The target is TrmO, a bacterial tRNA (N6-threonylcarbamoyladenosine(37)-N6)-methyltransferase. Its binding site consists mostly of loops, with a few strand residues, and mixes charged side chains with nonpolar patches and accessible backbone.

Target sequence: MDMSLRIIGRVESSVKSRADAPKMEDEGAPQAVVRIDPAYREALLGMEPGKEAVLLTWLHQSDRSYLQVHPRGDKTREKRGVFATRSPDRPNPIGLHRVRLLAVDDGPEPSITVDRLEALDGTPVIDIKAIGRTYRSDEER

Starting design, a helical minibinder of 69 residues: GKLEELFLILREQYYGIVPSEEIEAASPEEQLELFLDVAYSYVQNRPEFPATEAELRAMFERARALYAR

Backbone model:
């Protein structure tokens, strides 16, 4: 069975490694574009501006080889397994970002525009999940 | 330089690893502790990023100010 992840898009953001900070606009309101691989364009059907979603990203600066860390980097403390910590170094370094959709472009170069995404330019996106419901379940209680 | 590179990495990792609902419910002091957990976990095995705690705290304050906009 092939368990490989498929990268569905990449973040296009003004948050870059460049040292050109004086020319960058107000980075405190980080709006970003997620460039969607055209192979997945059809998956955008039904996404609506104004709705929230969760972006799952690959934190590609992380090291996948660590299974344990010292809490707070304090080597006098016993190590803990990474699953009992918030270490970004872990077998699958997935970022989870709640965003609001500002625009959806399902054309030949598909993209979504989101607010408040704190991710580096070029960060792989591996999934998008809708938040909310078509109708409220408390009406059934 | 290395500190600016580290800042951008830690900014991404903090907001990706800690759920936004938890950050928004936390006091600034609790947010700092969450940030330092992520930061120290990342830097402890990376001698190329020899950041002091004072520098990491400054990175947190910068990231928090940017996020609040």

All structures and outcomes here are computed predictions, not laboratory measurements. Each variant is made from the best design so far, called the template, and is judged against it. Swaps always refer to binder residues.

Swapping in D37Y is predicted to leave the design a weaker binder of TrmO. In helix 3, the binder's aspartate only grazes target R72, whereas the tyrosine lies against R72, T85 and R86. The ring touches more of the target, but it removes a negative charge near two arginines, which may cost more than the added contact returns. The starting design remains the template.

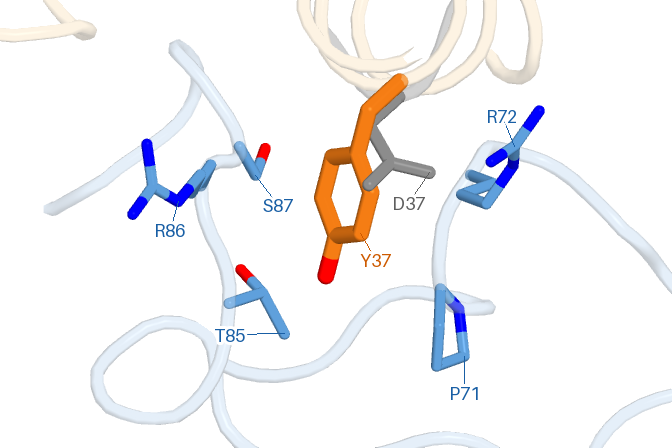
D37Y near target P71, R72, T85, R86 and S87, with the old side chain in gray, the new one in orange and target residues in blue. These views use one predicted model apiece and draw its polar contacts as dashes; some don't hold up in repeat predictions, and the text doesn't count them.

Against the target, the D37Y/S41E variant performs far worse than the template in the prediction. Binder S41, one turn along helix 3 from position 37, normally rests against target S87. After the swaps, neither new residue can be placed reliably. Since D37Y alone does less harm, the glutamate probably adds to the damage, perhaps because a long, charged side chain fits poorly in the serine's space.

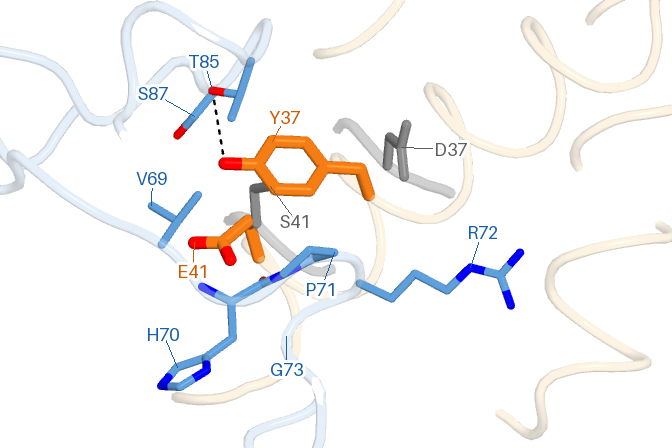
D37Y/S41E with target V69, H70, P71, R72, G73, T85 and S87.

Versus the template, the R46H variant is probably the stronger binder, as modelled. The arginine, in the binder loop after helix 3, forms a salt bridge with target D89. Histidine instead sits against D89 and hydrogen-bonds to it, and binder N45 gains its own hydrogen bond to the same aspartate. A compact ring may let two neighbours engage D89 better than one long, flexible cation does. R46H enters the template.

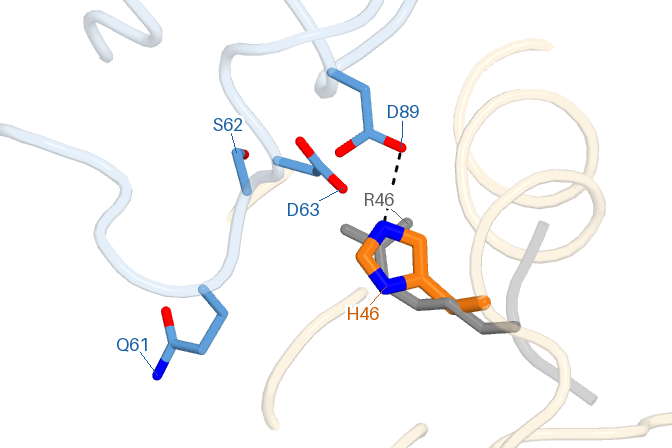
R46H beside target Q61, S62, D63 and D89.

Per the model, Q44G probably impairs recognition of the target severely. Binder Q44, in helix 3, fits against target V69, H70 and G73 and hydrogen-bonds to the H70 backbone. Glycine keeps only a faint touch on G73 and may also loosen the helix. A new salt bridge from binder D37 to target R72 and added contact between binder N45 and target D89 do not make up the loss.

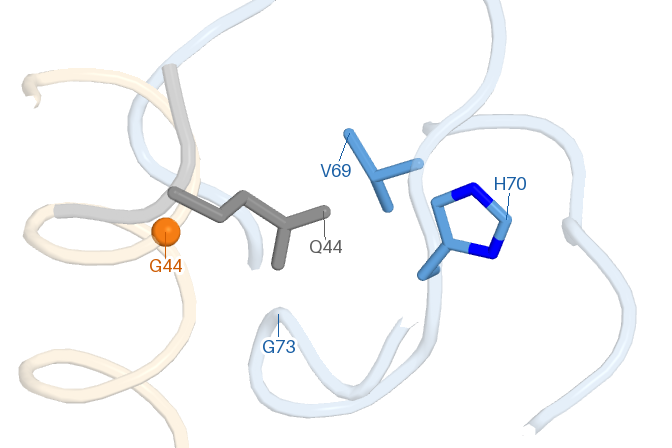
Q44G facing target V69, H70 and G73.

With Q44E, the binder is expected to bind much less tightly. Glutamate has nearly the shape of glutamine, and it retains a hydrogen bond to the target's H70 backbone along with contact to H70 and G73. It trades target V69 for K75, while binder E12 loses some contact with target T123. These modest changes do not explain so large a drop, though a charge may be costly to bury against this loop.

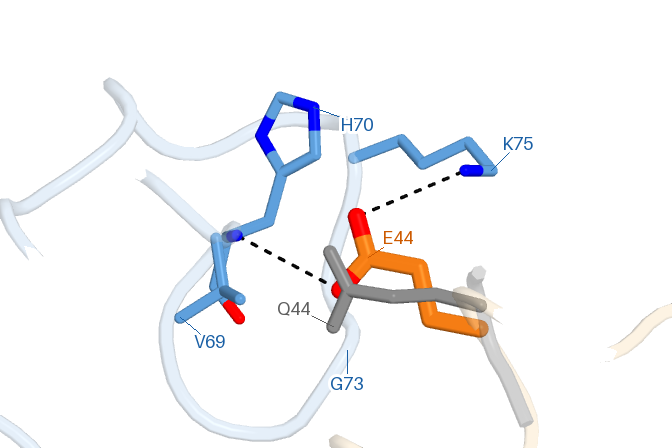
Q44E with target V69, H70, G73 and K75.

Setting E4D against the template gives a tie in predicted binding. Neither acid at this position in helix 1 makes a lasting contact with the target, so shortening the side chain plausibly changes little. The template keeps E4.

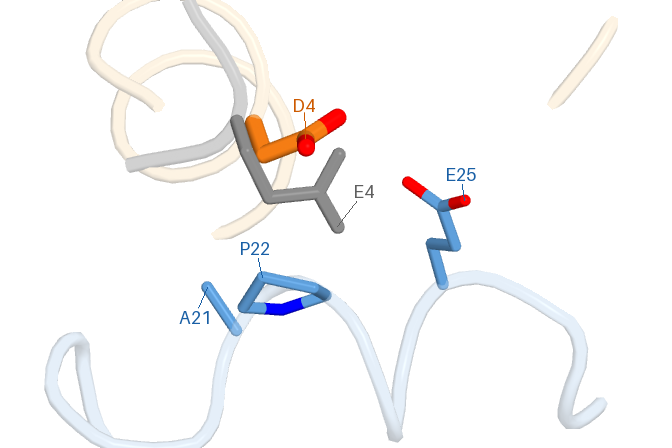
E4D shown with target A21, P22 and E25.

Swapping in Q44W is predicted to make the design a far weaker binder. The tryptophan has no dependable modelled position, so nothing can be said about what replaces the glutamine's contacts with target V69, H70 and G73. With a tiny, an acidic and a bulky replacement all faring badly, this loop appears to favor both the size and the neutral amide of glutamine.

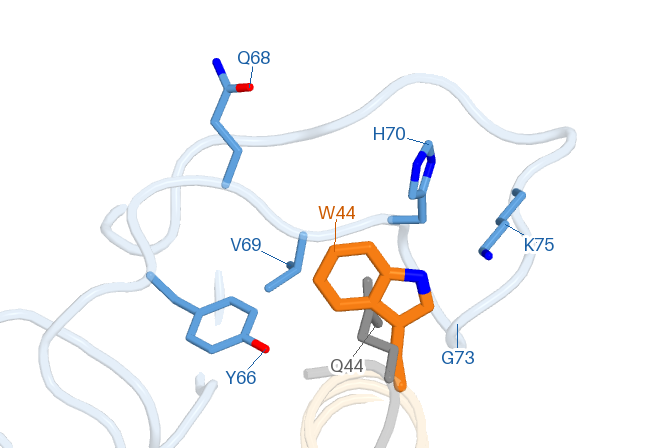
Q44W among target Y66, Q68, V69, H70, G73 and K75.

The G1S/Y67R variant performs better against the target than the template in the computation. Binder Y67, in helix 4, leans on target E118 and has a backbone hydrogen bond with target R116. The new arginine forms a salt bridge with E118, while binder R11 gives up its own bridge to that glutamate but stays in contact. Position 1 has no persistent target contact as either glycine or serine. The new charge pair is thus the likelier cause, although no variant separates the swaps. Both are carried forward.

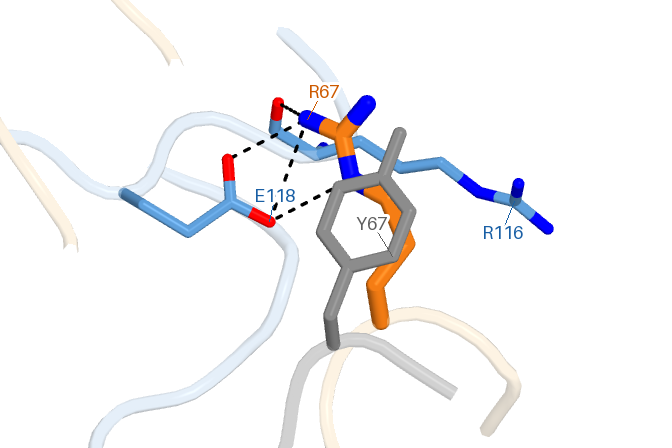
Y67R next to target R116 and E118.

Compared with the template, the L36E variant is predicted to be much the weaker binder. The leucine in helix 3 lies against target R72, and an acid might seem a natural partner for that arginine. Yet the glutamate finds no stable contact, the binder shifts on the target, and binder Q44 loses touch with target V69. Arginine also offers a hydrocarbon stem and a flat face, which leucine may suit better. Opposite charges help only when geometry lets them meet.

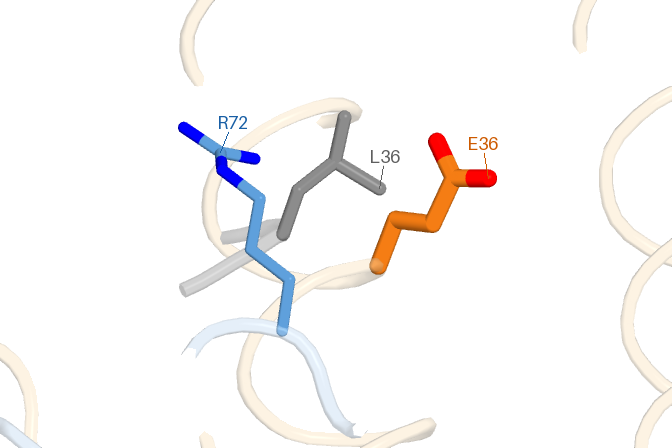
L36E and target R72.

According to the model, Q13M probably enhances recognition of the target. The glutamine in helix 1 hydrogen-bonds to target S62 and touches P88. Methionine gives up that bond and nestles against Q61, S62 and P88. Its flexible, nonpolar chain may fill the space better, and it is cheaper to take out of water than an amide. Q13M joins the template.

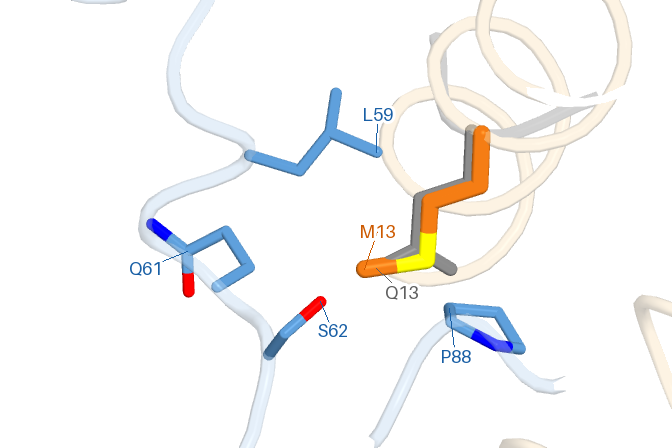
Q13M among target L59, Q61, S62 and P88.

With L66K, the binder is expected to bind about as tightly as before. The leucine in helix 4 rests on target E27 and G28, while lysine only brushes E25, G28 and A29. A positive charge near this acidic loop may offset the looser fit, but no salt bridge appears. L66 stays.

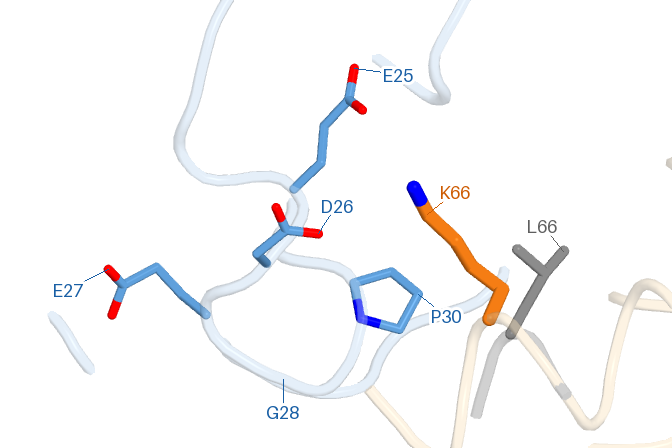
L66K near target E25, D26, E27, G28 and P30.

Between L8P/E12L and the template, the predicted advantage goes to the template. Binder E12, in helix 1, contacts target L59, A119 and L120 and hydrogen-bonds to T123 and the L120 backbone. Leucine still touches L59 and A119 but can make neither bond. At binder position 8, a marginal contact gives way to a proline lying against target K16, S17 and L120, and binder S1 and E5 gain backbone hydrogen bonds to the target. The lost bonds at position 12 or proline's tendency to distort a helix could outweigh these gains, and the variant cannot tell us which.

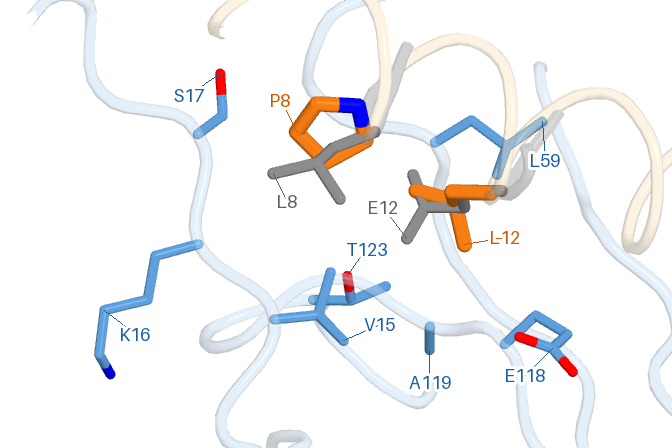
L8P/E12L with target V15, K16, S17, L59, E118, A119 and T123.

Swapping in Y42V/L66M leaves a far weaker binder in the prediction. Binder Y42, in helix 3, touches target P88 and hydrogen-bonds to the Q61 backbone. Valine keeps the proline contact but has neither the reach nor the hydroxyl for that bond. Meanwhile, methionine at binder position 66 meets target M24 in place of E27 and G28. Since position 66 tolerates lysine, losing the tyrosine is the more plausible cause, though it is not tested alone.

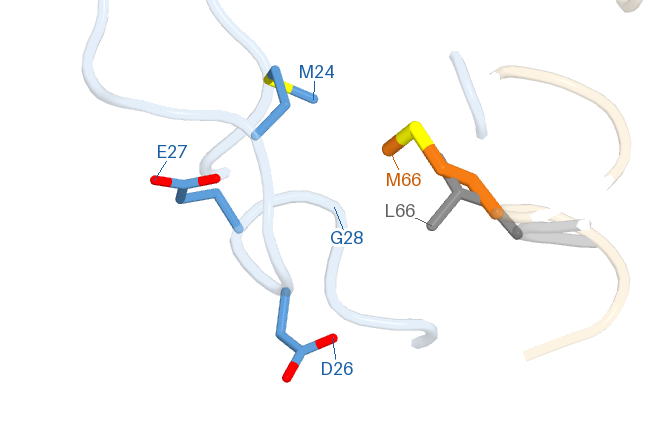
L66M near target M24, D26, E27 and G28.

Against TrmO, the E12Y/Q44W variant is computed to perform far worse than the template. Binder Y12 lies along target E118, A119 and L120 without the glutamate's hydrogen bonds. Binder W44 touches target G73 and K75 but loses V69 and the bond to the H70 backbone. Both swaps exchange directed polar contacts for aromatic bulk. Q44W is already very damaging by itself in an earlier template, so the share due to E12Y is unknown.

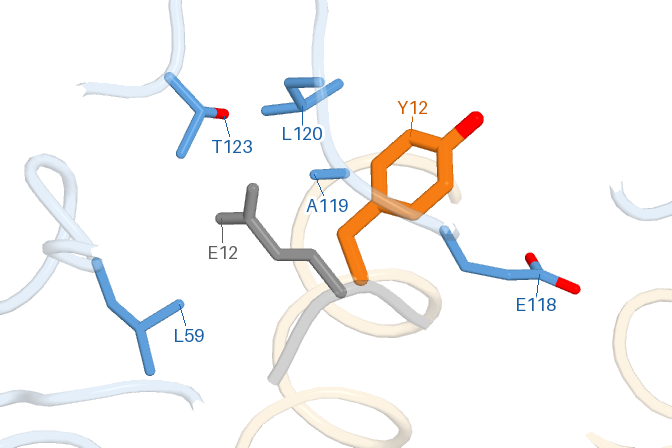
E12Y among target L59, E118, A119, L120 and T123.

Versus the template, the V38T/R67F variant is probably the weaker binder, by the model's estimate. Threonine at binder position 38, in helix 3, keeps valine's contact with target P88 but brings a hydroxyl to a nonpolar ring. Phenylalanine at position 67 keeps the backbone hydrogen bond with target R116 and removes a close approach of two positive charges. However, it cannot form the salt bridge with target E118, which returns to binder R11. Binder I17 also loses contact with P88. Either swap could account for the decline.

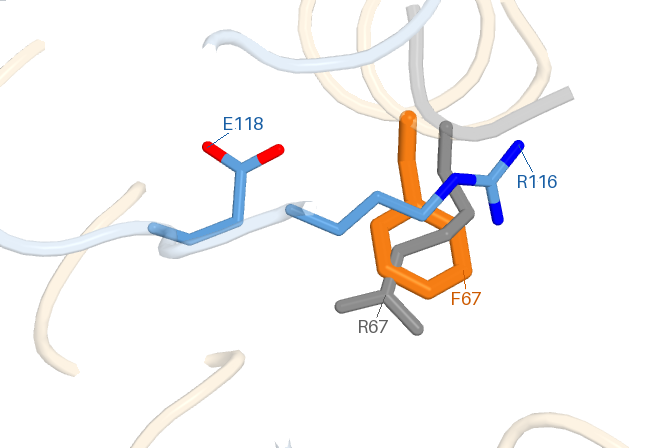
R67F beside target R116 and E118.

In the model, G16Y probably impairs recognition of the target by a wide margin. Binder G16, in helix 1, makes a backbone-to-backbone hydrogen bond with target L96, a strand residue. Tyrosine preserves that bond and adds contacts with target T57, L59, G95, L96, H97, L117 and A119, so the contacts alone do not explain the result. A likely reading is crowding: where two backbones come this close, a large ring may fit only with strain.

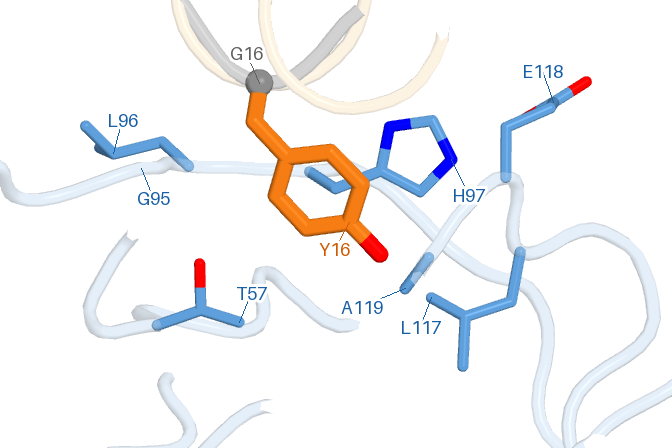
G16Y with target T57, G95, L96, H97, L117, E118 and A119.

The best design overall is the last template, G1S/Q13M/R46H/Y67R. It is predicted to bind far better than the starting design, and its interface is modelled with confidence.

Final sequence: SKLEELFLILREMYYGIVPSEEIEAASPEEQLELFLDVAYSYVQNHPEFPATEAELRAMFERARALRAR

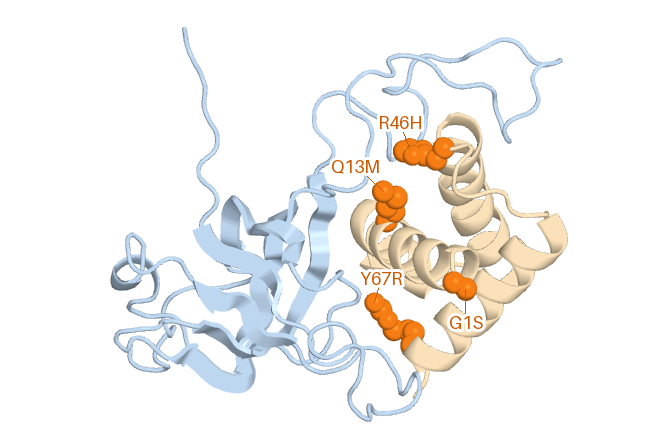
The whole final complex, with the target in pale blue, the binder in pale orange and the side chains that differ from the start as orange spheres.

The predictions favor a binder whose helices 1 and 3 carry most of the interface, with side chains that match the target's backbone. That means glutamine at binder position 44 for target H70 and glycine at 16 for the close approach to target L96. On the less direct evidence of paired swaps, it also means glutamate at 12 and tyrosine at 42. Around target P88, the favored surface is largely nonpolar, with binder M13 joining I17, V38 and Y42. Target D89 is best met by binder H46 with N45, and target E118 apparently by binder R67. Leucine is preferred to glutamate at 36. Binder E21, E22 and E33 pair with target R98, R86 and R72, respectively, although no swap tests them.

The predictions disfavor aromatic bulk at binder positions 16, 37 and 44, glycine at 44, and new acids at 36, 44 and probably 41, while E4D and L66K make little difference. On this target, a side chain that touches more residues is favored only when its size and chemistry also suit the spot.